# Designing a minibinder for CRISPR system Cms protein Csm2

The target is Csm2 from a Syntrophomonadaceae bacterium.

Target sequence: MGMNRPPIPGGPGGRPRNTSGGRSNLDNSAVRDALQNVRQLLDKDQDPYGELLIQTAEAMGRHLANNRMTTAQIRKLFSEVRKLNFKDDGPYKTNMMRAKLAYTAGRHREVGDLQQVLDKALIEVGTSEEKFNRFENFFEAIVAYHKKYGGKD

Starting binder, the initial baseline: DDRLRSALGKQEEVFVLMAEDIIDEAKAEGDSEEDLEEYRSEGRYALKKFQERIAELLEAAAQ

A model of the two together, with the target as the first chain:
């Protein structure tokens, strides 16, 4: 039962329904659940089949699409993660990614919820390549569901 | 068991969505129809291998 990751397909997109009423739902279950579940979904022993990982990613992807994060924004961030060779100074590079996420969220409020979740995830990754691979899968699934739920091009 | 099937089904959905996005991005960049068909062919092959892996996992879980 080694690391049985499905082949990486590559590429994203999708279409949601926006809610009116502003950001009163920042306490909504998608972001809160993601923050609460990040440690568990990155742990192979606690989430061996990725059930929590995929459910959490779908809810996050839908949330981000409904809150106007664009396809271009999420693809750009994901492309930076895909370029990252964790074996080559991975912990340093993940810390630089955390800084880039914070900078991007500071300039674009709609990125903020994703930044909070991914920042906590990258802290949990630490020096673990296995957790980094699950992090990449988690982010990829968020991108896919953002596309599914109507993220704008 | 039902939870496993649901999770694997969602992972297959991610695969399909990401494969579609490769095509969408290539179209936006003006890639030729020949290149688009190559990407589609690669995606179909990879999906087949992923579906075979899903079937193996489900069979093993039923043991």
């Amino acid at each position: 039962m080694g690391m049985n990751r499905p082949p990486i397909p590559g590429g994203p997109g999708g279409r949601p329904r926006n809610t009116s009423g502003g950001r009163s739902n920042l306490d909504n279950s998608a972001v809160r659940d993601a923050l609460q579940n990040v440690r568990q979904l990155l742990d192979k022993d606690q989430d061996p089949y990725g059930e929590l990982l995929i459910q959490t990613a779908e809810a996050m992807g839908r949330h981000l699409a409904n809150n106007r994060m664009t396809t271009a924004q999420i693809r750009k961030l994901f492309s930076e993660v895909r370029k990252l060779n964790f074996k080559d100074d991975g912990p340093y590079k993940t810390n630089m990614m955390r800084a880039k996420l914070a900078y991007t969220a500071g300039r674009h409020r709609e990125v903020g919820d994703l930044q909070q979740v991914l920042d906590k995830a990258l802290i949990e990754v630490g020096t673990s390549e296995e957790k980094f691979n699950r992090f990449e899968n988690f982010f990829e699934a968020i991108v896919a569901y953002h596309k599914k739920y109507g993220g704008k091009d | 068991d039902d939870r496993l099937r649901s999770a694997l089904g969602k992972q297959e959905e991610v695969f399909v969505l990401m494969a579609e996005d490769i095509i969408d991005e290539a179209k936006a960049e003006g890639d030729s129809e020949e290149d688009l068909e190559e990407y589609r062919s690669e995606g179909r092959y990879a999906l087949k291998k992923f579906q075979e892996r899903i079937a193996e996992l489900l069979e093993a879980a039923a043991q």

None of these binders has been made or tested; all structures and binding effects are predictions.

## Alanine in place of Leu4, arginine in place of Asp21

What do these substitutions in the binder's first helix do?

Prediction: The variant ranks lower. In the baseline, Leu4 rests against target Tyr49, and Asp21 forms salt bridges with target Arg75 and Lys147. Alanine has less reach and arginine brings a like charge to those basic residues, so either could hurt. The variant has no reliable placement.

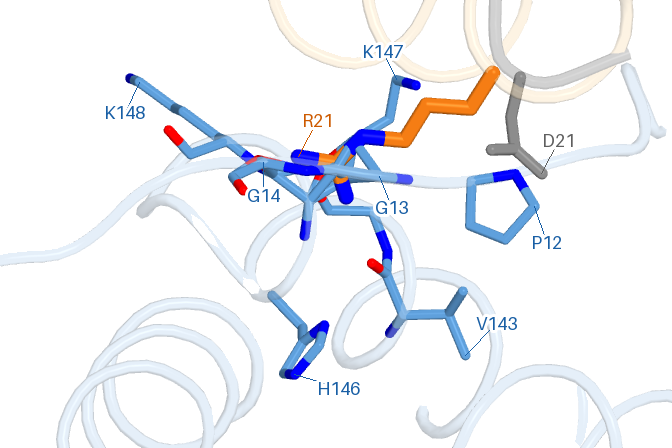
Arginine in place of Asp21, overlaid on the baseline pose near target Val143 and Lys147, with the old side chain gray, the new orange and the target blue. Throughout, dashed lines are the polar contacts of just the one model drawn; the text follows the consensus of the predictions, so the two can differ.

## Isoleucine in place of Val14 and Ala19

Does the first helix benefit from more hydrophobic bulk?

Prediction: This pair ranks lower. Val14 sits against target Ala141, Ala144 and Tyr145, while Ala19 has no lasting target contact. The new binding position is uncertain, so contacts cannot explain the drop.

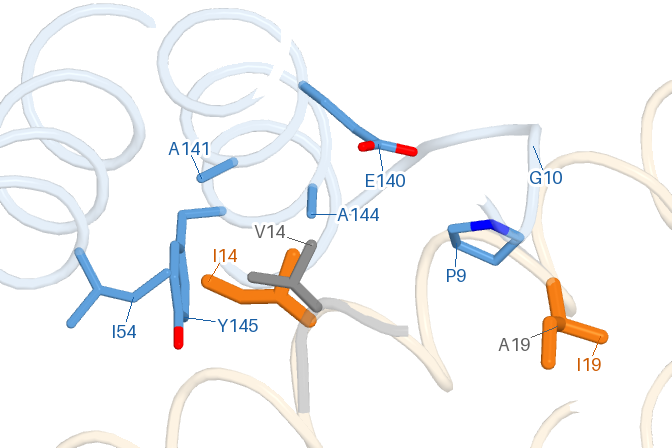
Isoleucines 14 and 19, overlaid on the baseline pose with target Ile54, Ala141, Ala144 and Tyr145.

## Tyrosine in place of Lys10, methionine in place of Glu13

Can uncharged side chains serve here?

Prediction: The design ranks lower. Lys10 touches target Ile54 and pairs with target Glu58; Glu13 hydrogen-bonds to target Tyr145 and pairs with target Lys148. Neither replacement can form a salt bridge, which may be why no clear pose emerges.

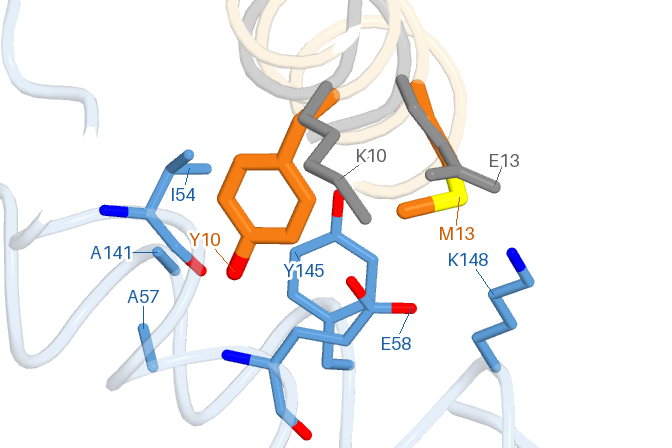
Tyr10 and Met13, overlaid on the baseline pose beside target Glu58, Tyr145 and Lys148.

## Valine in place of Leu17, methionine in place of Ala19

What if one side chain shrinks while another grows?

Prediction: The result ranks lower. Leu17 lies against target Ala144 and Lys148, which the shorter valine may struggle to reach. With position 19 also changed and the docking unresolved, that remains a guess.

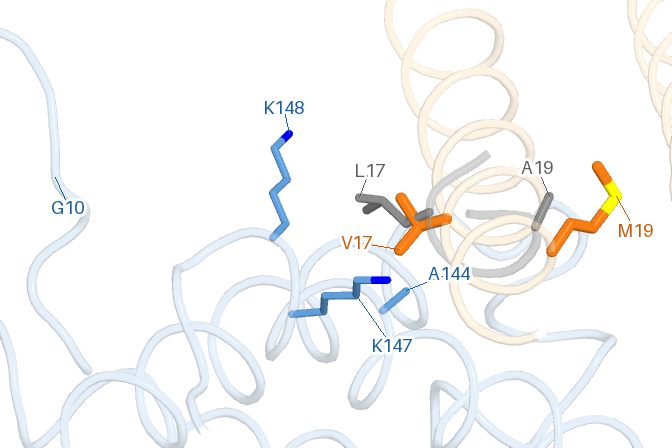
Val17 and Met19, with target Ala144, Lys147 and Lys148.

## Glutamate in place of Gln11, serine in place of Asp21

How does moving a negative charge along the helix fare?

Prediction: It ranks lower, with no dependable pose. Gln11 touches target Ile54 and hydrogen-bonds to the backbone of target Tyr49, but glutamate cannot donate such a bond. Serine gives up Asp21's salt bridges and offers little packing in return. Either could contribute.

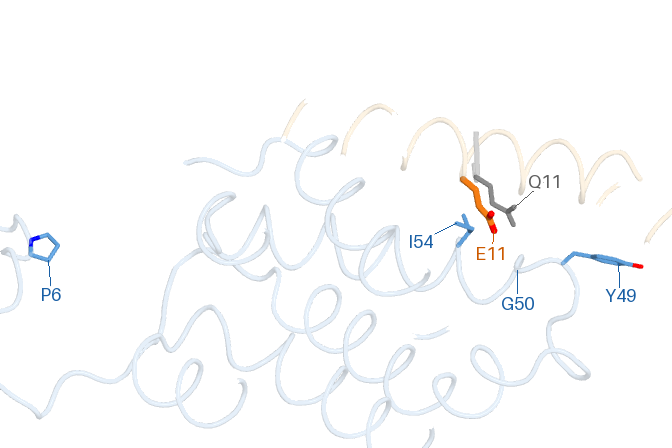
Glutamate in place of Gln11, near target Tyr49 and Ile54.

## Histidine in place of Leu17, phenylalanine in place of Met18

Do rings suit the middle of this helix?

Prediction: The ring-bearing variant ranks lower. Met18 lies across target Glu140, Val143 and Ala144, next to Leu17. Rigid rings may fit this surface less well than aliphatic chains, though the model cannot settle where the variant sits.

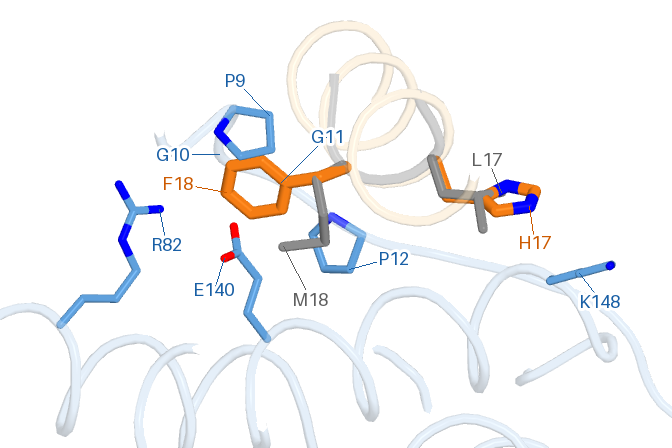
His17 and Phe18, overlaid on the baseline pose near target Arg82, Glu140 and Lys148.

## Phenylalanine in place of Val14, glutamate in place of Asp21

What happens when both side chains grow?

Prediction: Together they rank lower. Phenylalanine may crowd target Ala141 and Ala144, where valine fits. Glutamate keeps Asp21's charge but extends it. Without a trustworthy pose, neither can be singled out.

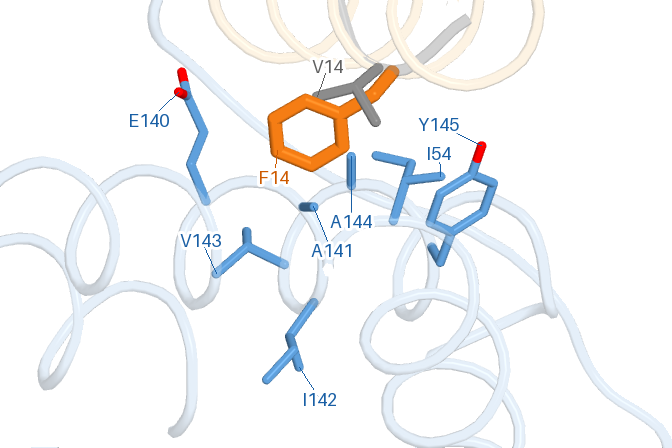
Phenylalanine in place of Val14, overlaid on the baseline pose by target Ala141, Ala144 and Tyr145.

## Leucine in place of Ala19, glycine in place of Asp24

How does the binder take a larger residue and a more flexible one?

Prediction: It ranks lower, and the starting binder remains the baseline. Glycine removes Asp24's salt bridge to target Lys147 and tends to loosen helices. That is a plausible cause, but the placement is doubtful and leucine's share is unknown.

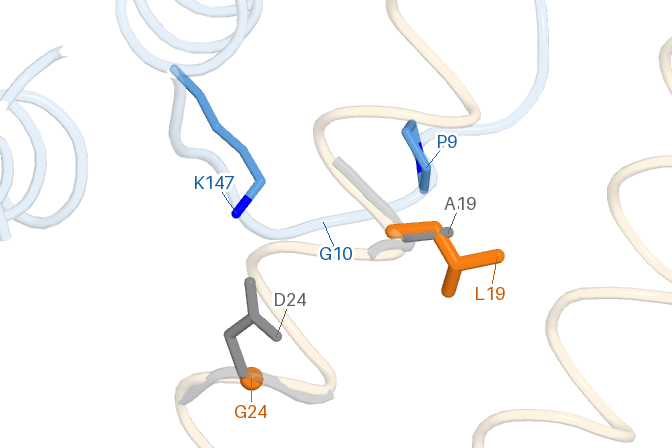
Leu19 and Gly24, overlaid on the baseline pose with target Pro9, Gly10 and Lys147.

## Isoleucine in place of Asp21

Can a hydrophobic residue stand in for this acid?

Prediction: The variant ranks higher and becomes the baseline. Ile21 trades the salt bridges for packing against target Arg75, Val143 and Lys147. Binder Leu17 also gains contact with target Tyr145, and binder Glu20 with Lys147. Arginine and lysine have long hydrocarbon stems, which probably join Val143 in a surface suited to isoleucine.

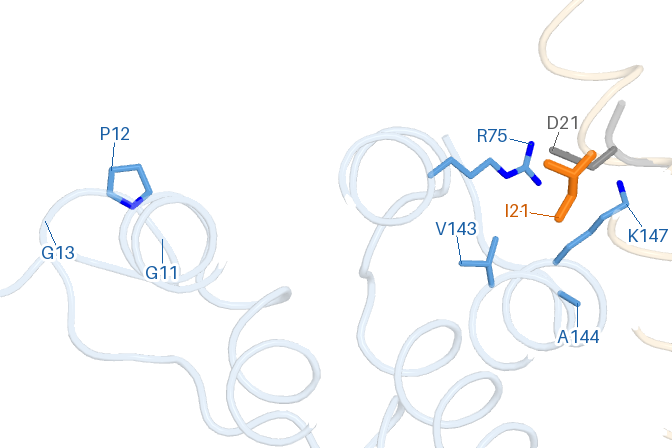
Isoleucine in place of Asp21, among target Arg75, Val143 and Lys147.

## Arginine in place of Gln11, glutamate in place of Ala28

Do two added charges matter?

Prediction: The variant ranks about level, and neither substitution is kept. Arg11 loses the hydrogen bond to target Tyr49 and only grazes target Ile54. Glu28, unlike alanine, reaches target Arg75 to form a salt bridge, but sits near the like-charged target Asp153. Binder Ile21 loses its contact with Arg75. Gains and losses may cancel.

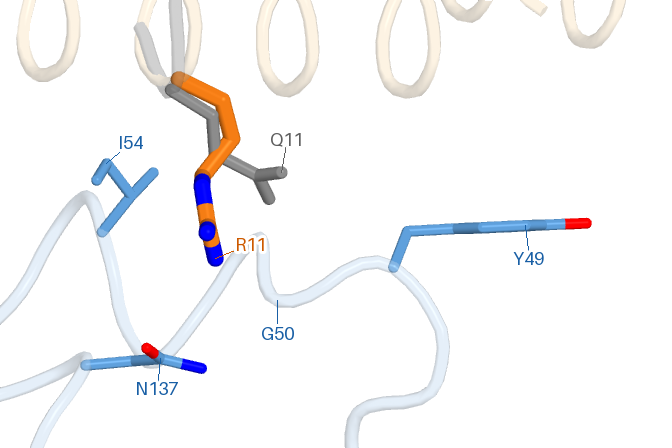
Arginine in place of Gln11, near target Tyr49 and Ile54.

## Isoleucine in place of Val14, serine in place of Ile22

How does isoleucine at 14 fare in different company?

Prediction: This combination ranks higher and is carried forward. The pose shifts, yet Ile14 touches the same target residues as valine does in the baseline: Ile54, Ala141, Ala144 and Tyr145. Neither residue at 22 holds a target contact. Ile14 may fill its space better, but it also appears in an earlier, lower-ranked pair, so context seems to matter and credit cannot be divided.

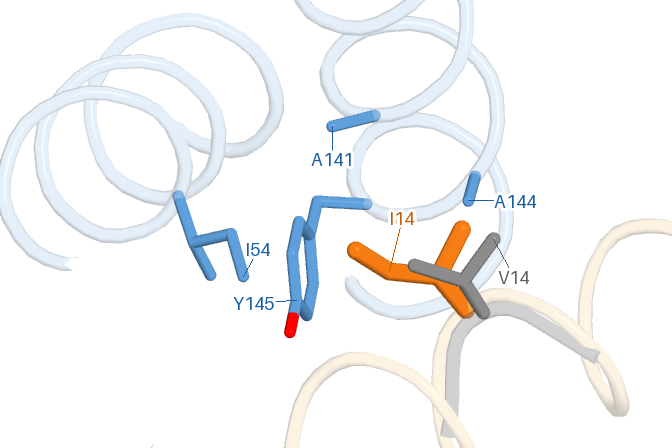
Isoleucine in place of Val14, with the old binder overlaid on the new pose, by target Ile54, Ala141, Ala144 and Tyr145.

## Lysine in place of Tyr39 and Tyr45

Can substitutions in the binder's second helix make a difference?

Prediction: The lysine pair ranks higher, giving a new baseline. Neither position engages the target before or after, so contacts offer no explanation. Lysine favors helices more than tyrosine does, which might help the binder's fold.

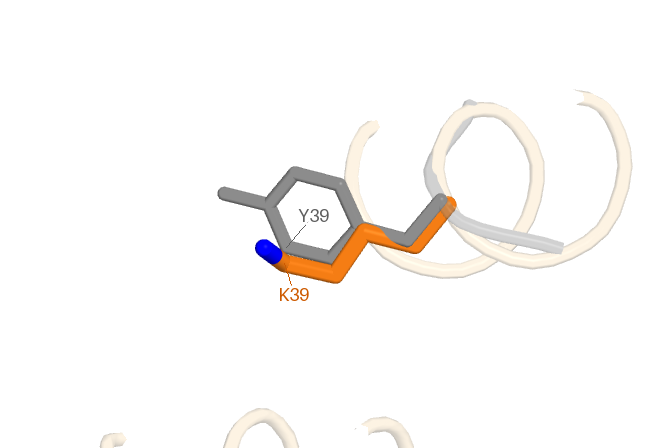
Lysine in place of Tyr39, with no target residue near enough to draw.

## Leucine in place of Ala19, asparagine in place of Gly43

What comes of enlarging one residue in each helix?

Prediction: The variant ranks higher, and both substitutions stay. Neither site has a persistent target contact in either design, so the effect may lie within the binder. Larger residues at 19 appear in lower-ranked pairs on the starting binder, so leucine cannot be credited alone.

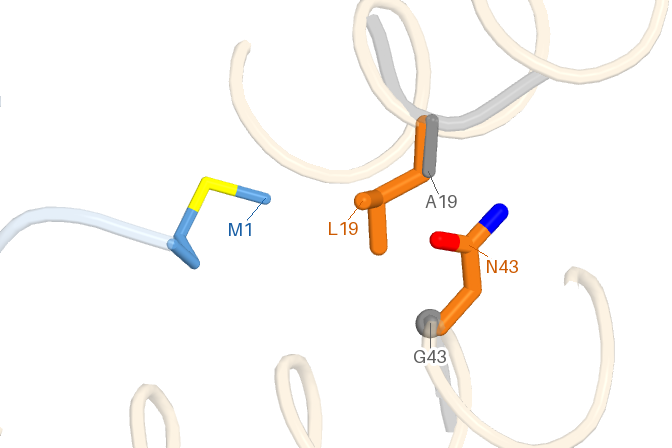
Leu19 and Asn43, with the old binder overlaid on the new pose and target Met1 drawn.

## Asparagine in place of Met18

Will a short polar side chain do here?

Prediction: Asparagine ranks lower and is dropped. It retains contact with target Glu140 but loses target Val143 and Ala144, and binder Leu17 no longer meets target Tyr145. Methionine's long, flexible, nonpolar chain seems to suit this patch.

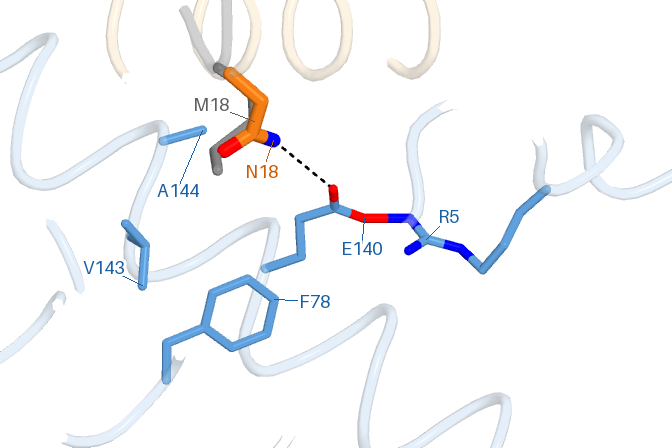
Asparagine in place of Met18, near target Glu140, Val143 and Ala144.

## Valine in place of Arg3, lysine in place of Leu8

What if a positive charge moves further into the first helix?

Prediction: This variant ranks lower, leaving the baseline unchanged. Val3 still touches target Tyr49 but lacks Arg3's salt bridge to target Glu51, a possible cause. Position 8 stays off the target. A new contact between binder Ala7 and Tyr49 apparently does not compensate.

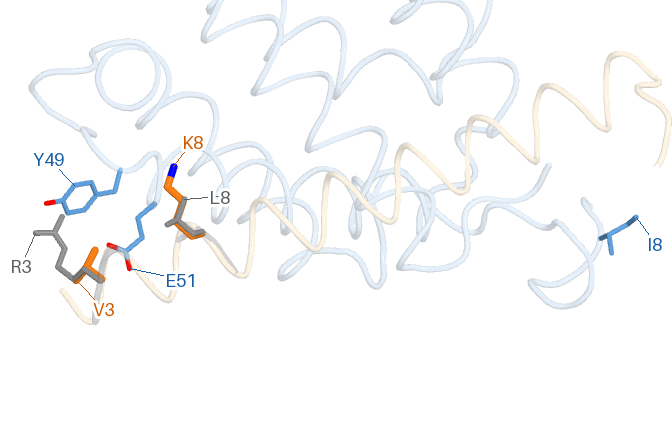
Val3 and Lys8, with target Ile8, Tyr49 and Glu51.

## Lysine in place of Ala7, leucine in place of Phe50

How does a longer residue in one helix combine with a smaller one in the other?

Prediction: The pair ranks far lower and is discarded. Ala7 only brushes target Tyr49, Glu51 and Ile54. Lys7 leans on Tyr49, while binder Leu4 loses its contact there. Position 50 stays off the target, although losing its ring could disturb the binder's fold. Either may be responsible.

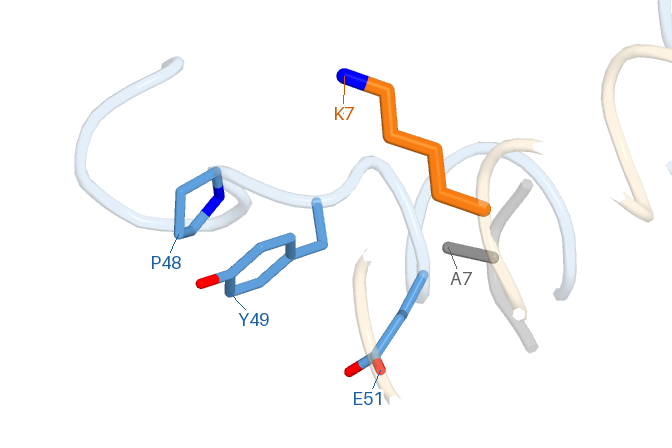
Lysine in place of Ala7, near target Pro48, Tyr49 and Glu51.

## What Csm2 wants from a binder

The best design carries Ile14, Leu19, Ile21, Ser22, Lys39, Asn43 and Lys45. It ranks far higher than the start, with a confidently predicted interface.

Final sequence: DDRLRSALGKQEEIFVLMLEISIDEAKAEGDSEEDLEEKRSENRKALKKFQERIAELLEAAAQ

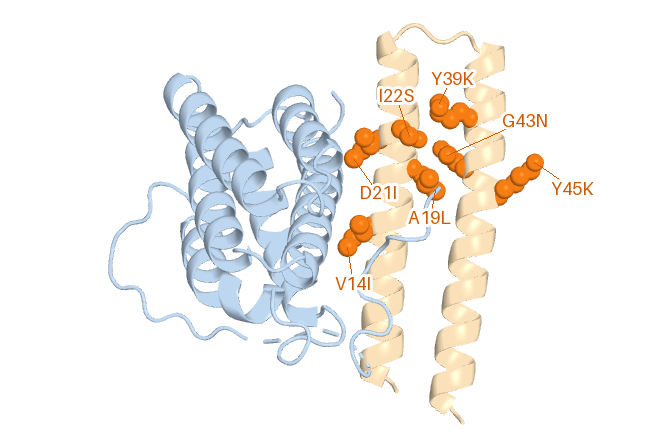
The final complex, with the target pale blue, the binder pale orange and the substituted side chains as orange spheres.

The predictions favor a hydrophobic stripe along the binder's first helix. Ile14, Leu17, Met18 and Ile21 cover target Ile54, Ala141, Val143, Ala144, Tyr145 and the neighboring basic side chains. Single substitutions give the clearest evidence: isoleucine over aspartate at 21, and methionine over asparagine at 18.

Around that stripe, the favored design pairs binder Arg3 with target Glu51, binder Glu13 with target Tyr145 and Lys148, and binder Asp24 with target Lys147. Binder Leu4, Lys10 and Glu20 rest against target Tyr49, Ile54 and Lys147, respectively.

On the weaker evidence of paired substitutions, the predictions favor keeping those salt bridges, a small residue at 7 and the binder's Phe50, and avoiding rings at 14, 17 and 18. They also reward some changes away from the interface, for reasons the contacts do not reveal.